# Side-chain replacements in a minibinder against an N-glycosylase

The chosen site on this N-glycosylase mixes hydrophobic patches with arginine, lysine and glutamate side chains. The problem for an 82-residue minibinder is to cover the nonpolar surface without stranding polar groups away from water. All structures and binding changes here are computational predictions, not measurements.

Target sequence: MDELVKVLETIDDEFMVREWLVRNVKGVGYKEASHFLRNIGFKNLSIIDFHIIDLLARYGLIKRPRSLTRRRYLEIEGLLRRISEKLGISLAELDLYLWYMETGRILK

Starting binder: PPPPLADMSPAARRAMARRIVRLLIEEWAELGGESLYALFANEEEDEDDPNAIPYDEPADDPEAMRRLARAFDDEFLGRRLQ

Predicted starting complex, target first:
């Protein structure tokens, strides 16, 4: 874990830090790494869970996949980022709307 | 910018939801939606990334997540207090 602190102190790019976490911390995928980084203050990463994948598949935009590979995760994140930019909100705020649309609940 | 979700009326929330769906479809098309669909339909993609996790798998290792949180709190807070 000393390596985590060094990475966070030396790498400014949250996307590069996420790549490091996924590659180096067993049991932590893109969703979990993105969640952790958001909890410590980064706001430009999507937390993509099965609710988002189910939404996209329901509208026929993607075929429901077996897994979220790096390429699949990054492509969905890019789509969501374009939407957040057009709405004038952060990806974190967009996640709240998407969660509400699927569950009827408002996370705070 | 729109008001926080919690402050919106039910009608405003529904209107925002409809706007988000419209944007999803429009931006999907702008990005070359057939290519995106093909990426998700390509079963060879699942084999090209052996570290990929099934999208509907239960939560990852919660102990790993707790270790990350503890390491961050102990190392960063401890250093800043010195």
């Amino acid at each position: 874990m000393d390596e985590l602190v060094k990475v966070l102190e030396t790498i400014d790019d949250e996307f590069m830090v996420r790549e490091w976490l996924v590659r180096n911390v067993k049991g932590v995928g893109y969703k979990e790494a993105s969640h952790f980084l958001r909890n410590i203050g980064f706001k430009n990463l999507s937390i993509i869970d099965f609710h988002i994948i189910d939404l996209l598949a329901r509208y026929g935009l993607i075929k429901r996949p077996r897994s979220l590979t790096r390429r699949r995760y990054l492509e969905i994140e890019g789509l969501l980022r374009r939407i957040s930019e057009k709405l004038g909100i952060s990806l974190a705020e967009l996640d709240l709307y998407l969660w509400y649309m699927e569950t009827g609940r408002i996370l705070k | 910018p729109p008001p926080p979700l919690a402050d919106m009326s039910p009608a405003a929330r529904r209107a925002m939801a409809r706007r988000i769906v419209r944007l999803l479809i429009e931006e999907w098309a702008e990005l070359g939606g057939e290519s995106l669909y093909a990426l998700f339909a390509n079963e060879e993609e699942d084999e090209d990334d052996p570290n990929a996790i099934p999208y509907d798998e239960p939560a990852d290792d919660p102990e790993a997540m707790r270790r990350l949180a503890r390491a961050f709190d102990d190392e960063f807070l401890g250093r800043r207090l010195q």

Each trial makes its replacements in the current lead, the best design so far, and is compared with it.

## 1. Glu27→Pro/Asp49→Thr

This pair ranks far worse. In the current lead, Glu27 forms salt bridges with target Arg82 and Lys86, and Asp49 hydrogen-bonds to the backbone of target Arg70. The variant cannot be placed reliably. Proline removes a useful charge and may disrupt the binder's first helix.

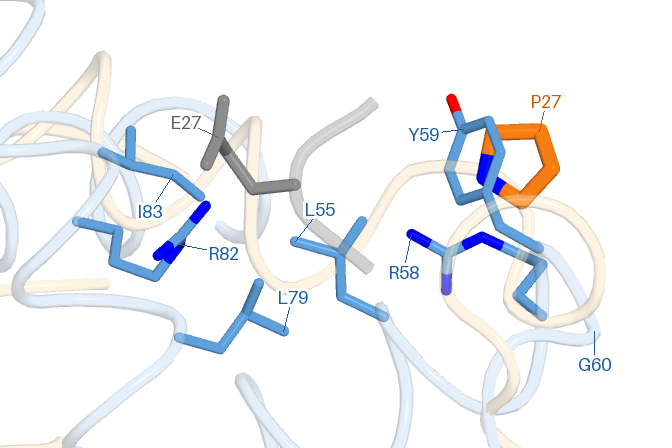
Glu27→Pro overlaid on the earlier pose near target Arg82 and Ile83, with the old side chain gray, the new one orange and target residues blue. Throughout, dashed lines are the polar contacts of just the one model drawn; the discussion ignores those that don't recur across predictions.

## 2. Arg13→Gln/Leu39→Asn/Ala41→Leu

A large loss is predicted. Gln13 only grazes target Tyr100 and Ile106, against which arginine lay. Asn39 gains a hydrogen bond to target Glu75 but gives up leucine's packing against Arg71, Arg72 and Glu75. Leu41 still meets target Lys63. The new bond probably cannot repay the lost packing.

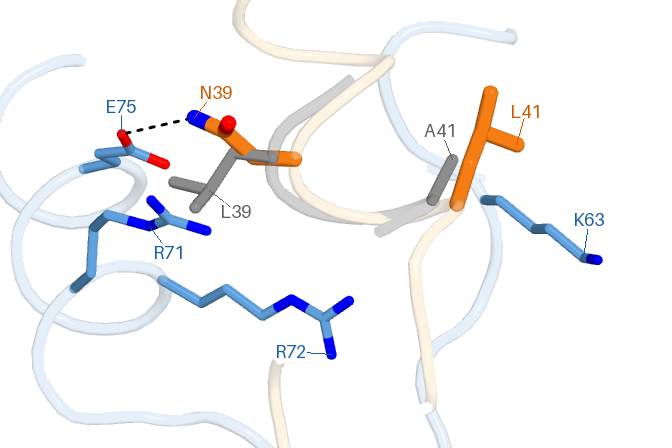
Leu39→Asn/Ala41→Leu beside target Lys63, Arg71, Arg72 and Glu75.

## 3. Asp46→Glu/Pro54→Val/Tyr55→Phe

The set is predicted to be neutral and is not kept. Glu46 retains the salt bridge with target Arg72 but loses the hydrogen bonds to Ser67, while position 54 stays peripheral. Phe55 loses tyrosine's hydrogen bond to target Asp54 yet still rests against Phe50, Ile53, Pro65 and Leu68, suggesting that the ring matters more than the hydroxyl.

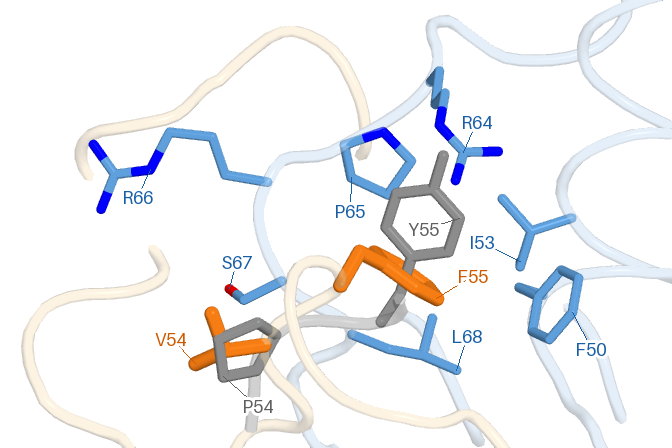
Tyr55→Phe/Pro54→Val near target Phe50, Ile53, Pro65 and Leu68.

## 4. Leu23→Phe/Phe40→Asp

The variant ranks far below the current lead, and its placement is uncertain. Leu23 normally contacts target Ile83, Lys86 and Leu87, and Phe40 sits among target Ile62, Pro65, Arg72 and Ile76. Burying a carboxylate in that largely nonpolar pocket is probably costly, although crowding by Phe23 may contribute.

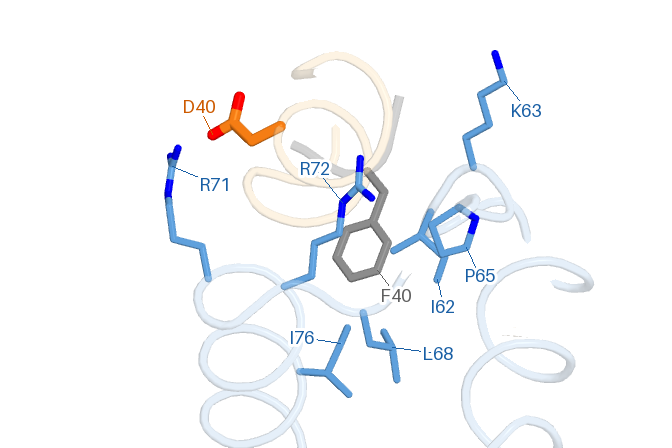
Phe40→Asp superimposed on the earlier pose among target Ile62, Pro65, Arg72 and Ile76.

## 5. Met16→Glu/Asp49→Gln/Asp60→Arg

These replacements are predicted to weaken binding. Glu16 keeps methionine's contact with target Tyr97 but not Leu87, and Gln49 preserves aspartate's contacts. Arg60 removes a like-charge approach to target Glu32 but forms no salt bridge. Binder Arg19 and Ile20 also lose contacts with target Leu87 and Leu94, respectively. No single cause is isolated.

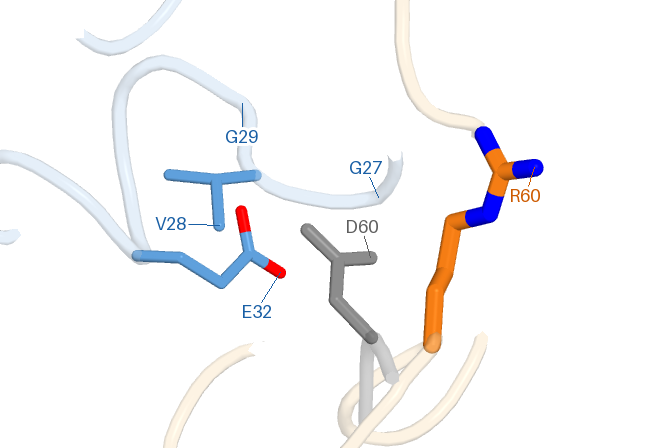
Asp60→Arg near target Val28 and Glu32.

## 6. Arg19→Phe/Leu39→Asp

The pair ranks worse. Phe19 meets target Leu87 as arginine did. Asp39 gains a salt bridge with target Arg71, but loses packing against Arg71 and Arg72 and lies close to the negative Glu75. This mixed-charge patch may suit an uncharged, nonpolar side chain better.

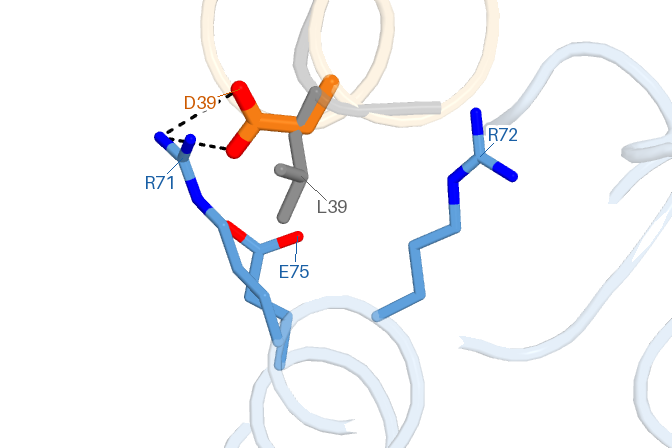
Leu39→Asp beside target Arg71, Arg72 and Glu75.

## 7. Leu39→Glu/Phe40→Lys

This combination is predicted to be strongly deleterious. Glu39 forms a salt bridge with target Arg72 but loses leucine's contacts with Arg71 and Glu75. Lys40 finds no stable partner, and binder Ala41 and Asn42 also lose contacts. Vacating the phenylalanine pocket plausibly loosens the whole segment.

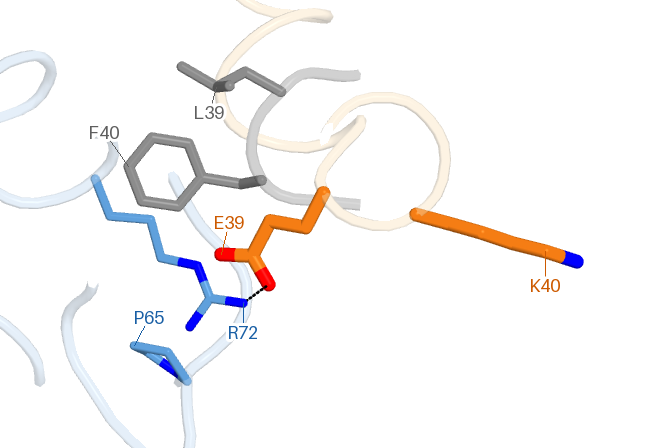
Phe40→Lys/Leu39→Glu near target Pro65 and Arg72, with the old binder overlaid on the new pose.

## 8. Met16→Glu/Trp28→His/Glu57→Ser

The variant ranks better and becomes the current lead. His28 preserves tryptophan's packing and backbone hydrogen bond with target Leu61. Ser57 hydrogen-bonds to target Lys31, whereas glutamate had no lasting contact, and binder Asp60 no longer crowds the like charge of target Glu32. Glu16 again touches only target Tyr97. The reorganized loop around Ser57 may explain the predicted gain, but the replacements are not separated.

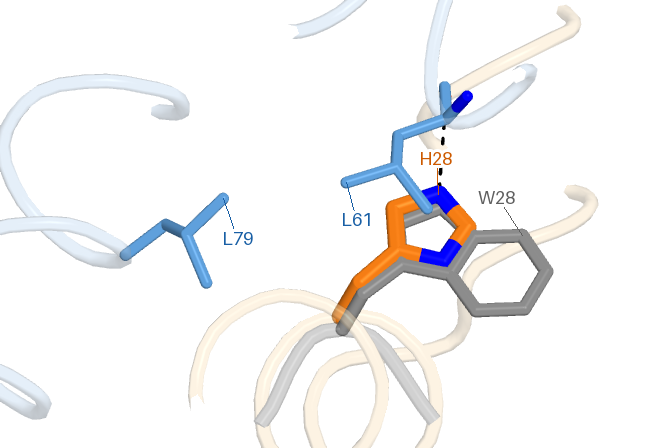
Trp28→His beside target Leu61 and Leu79.

## 9. Leu31→Met/Phe40→Ala/Glu75→Thr

Binding is predicted to weaken sharply, and no dependable pose emerges. In the current lead, Leu31 contacts target Leu79 and Arg82, and binder Glu75 lies against target Trp20. Alanine is too small to fill the Phe40 pocket, a likely but unproven cause.

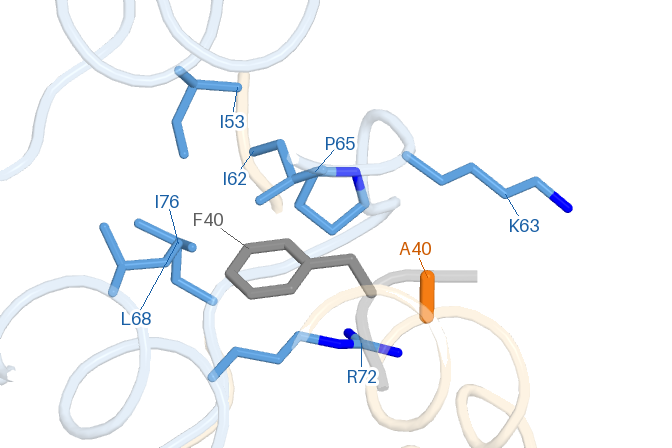
Phe40→Ala among target Ile62, Pro65, Arg72 and Ile76.

## 10. Tyr55→Leu/Phe72→Tyr/Arg80→His

A loss is predicted. Leu55 keeps most of tyrosine's contacts, but it and binder Ser57 no longer hydrogen-bond to target Lys31. Tyr72 stays against target Phe36 and Ile40 while exchanging Ile11 and Val17 for Leu8; its hydroxyl may fit this nonpolar surface poorly. Neither residue at position 80 holds a contact.

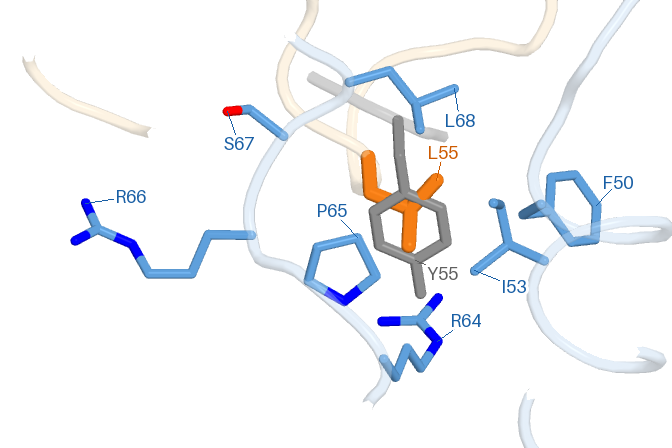
Tyr55→Leu near target Phe50, Ile53, Pro65 and Leu68.

## 11. Glu27→Val/Asp49→Ser/Leu68→Asp

This set ranks much worse, and the binder shifts on the target. Val27 cannot form the salt bridges with target Arg82 and Lys86, and Ser49 loses the bond to target Arg70. Asp68 abandons leucine's hydrophobic seat among target Leu21, Val25, Val28 and Phe36. Any of these could contribute.

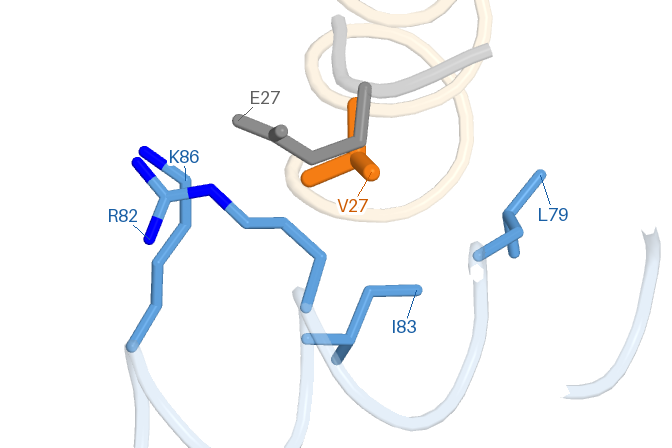
Glu27→Val beside target Leu79, Arg82, Ile83 and Lys86.

## 12. Ile25→Val/His28→Trp/Ile53→Tyr

The predicted loss is large. Position 25 remains marginal, and Trp28 keeps the bond to target Leu61 while adding contact with Leu79. Tyr53 leaves target Val28 and Gly29 for Lys31 and Leu68, and binder Tyr55 and Ser57 lose their hydrogen bonds to Lys31. The bulky ring may distort this loop.

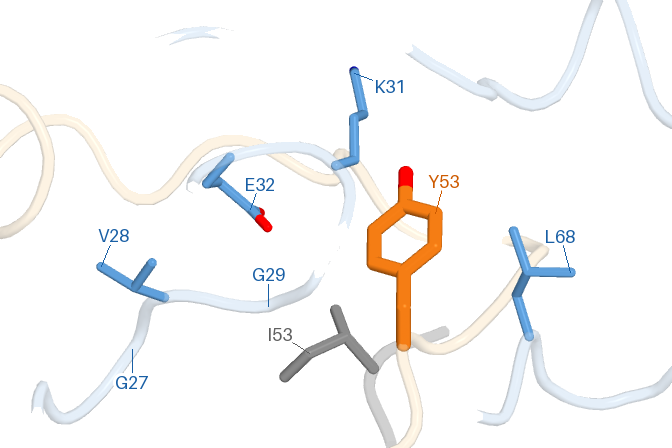
Ile53→Tyr near target Val28, Gly29, Lys31 and Leu68.

## 13. Tyr37→Met/Phe40→His

The pair is predicted to weaken binding greatly, leaving no trustworthy pose. Tyr37 ordinarily covers the target loop from Gly60 to Lys63. Methionine lacks its flat face, and histidine is probably too polar for the Phe40 pocket despite being aromatic.

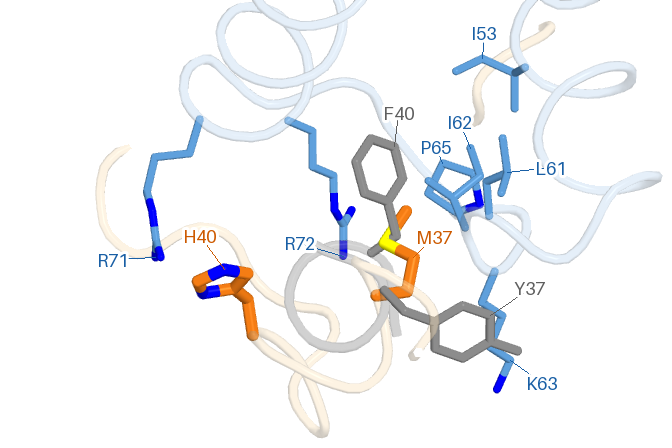
Phe40→His/Tyr37→Met overlaid on the earlier pose near target Leu61, Ile62, Lys63 and Pro65.

## 14. Arg13→Asn/Ala69→Gly

These replacements rank far worse. Asn13 loses target Tyr100 and scarcely reaches Ile106, so, as with glutamine, the side chain may be too short. Gly69 largely relinquishes target Phe36 and may destabilize the binder's last helix.

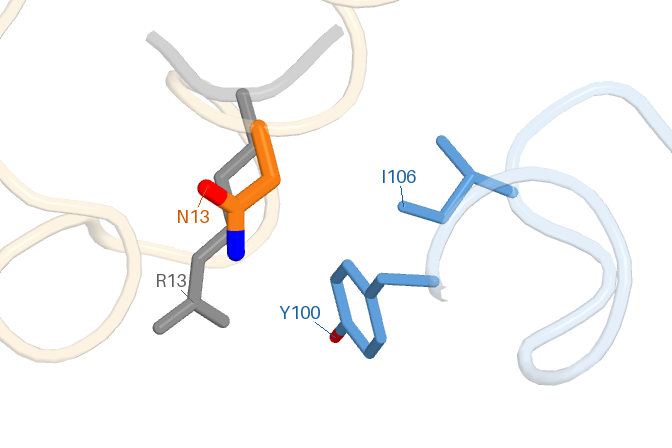
Arg13→Asn near target Tyr100 and Ile106.

## 15. Ala6→Glu/Ile53→Thr

The pair is predicted to be beneficial and becomes the current lead. Where alanine only brushed target Ile106, Glu6 forms a salt bridge with Lys108. Thr53 retains contact with target Val28 and the backbone pairing with Leu68, and adds hydrogen bonds to Lys31 and Glu32. Threonine offers isoleucine's branching plus a hydroxyl, which appears to suit this polar edge. Either replacement may contribute.

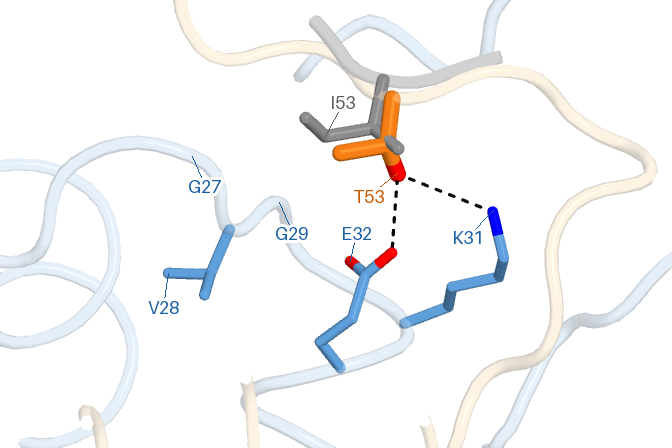
Ile53→Thr beside target Val28, Lys31 and Glu32.

## 16. Phe40→Trp/Tyr55→Trp/Ser57→Val

This variant ranks far below the current lead. Trp40 still occupies its pocket and adds a hydrogen bond to target Glu75, but the backbone bond to Arg72 disappears. Trp55 loses contact with target Leu68 and the backbone pairing with Arg66, and Val57 drops the hydrogen bond to target Lys31. The larger rings may displace the backbone.

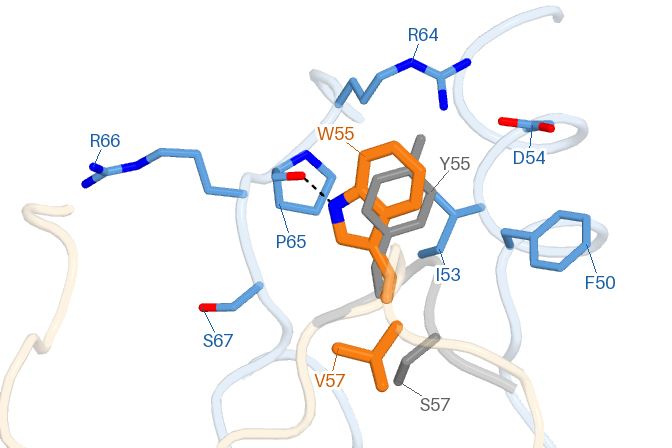
Tyr55→Trp/Ser57→Val near target Phe50, Ile53, Pro65 and Arg66.

## Final design

The best design comes from trial 15 and carries Ala6→Glu/Met16→Glu/Trp28→His/Ile53→Thr/Glu57→Ser. It ranks far better than the starting binder, and its interface is predicted with confidence.

Final sequence: PPPPLEDMSPAARRAEARRIVRLLIEEHAELGGESLYALFANEEEDEDDPNATPYDSPADDPEAMRRLARAFDDEFLGRRLQ

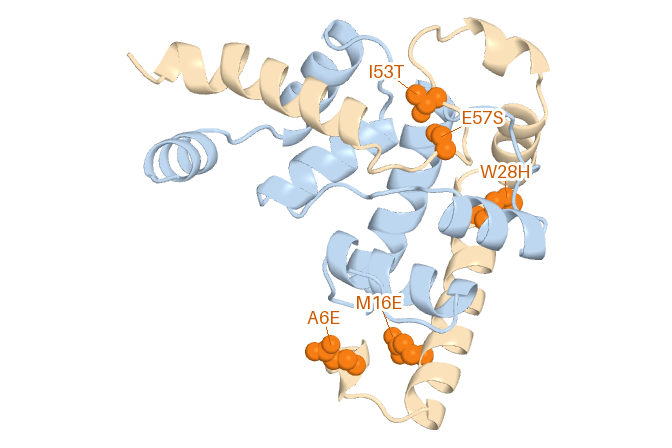
The whole final complex, with the target pale blue, the binder pale orange and side chains that differ from the start as orange spheres.

## What the predictions favor

Because replacements are always tested together, these preferences are inferences. The clearest is for phenylalanine at binder position 40, against target Ile62, Pro65, Arg72 and Ile76: every variant with a smaller, larger or more polar residue there ranks far worse. The predictions also favor leucine at 39, a phenylalanine-sized aromatic ring at 55, and nonpolar Leu68 and Phe72 against target Phe36. Binder Ile20 and Leu24, never varied, supply hydrophobic contacts from the first helix.

Around these anchors, the favored binder has a long Arg13 against target Tyr100, Glu27 paired with target Arg82 and Lys86, and Glu6 paired with target Lys108. Histidine suffices at 28 to bond to the backbone of target Leu61, and small hydroxyl residues at 53 and 57 suit target Lys31.

The predictions disfavor charges in hydrophobic pockets, proline or glycine within interface helices, oversized rings at 53 and 55, and trading established packing for a new polar bond.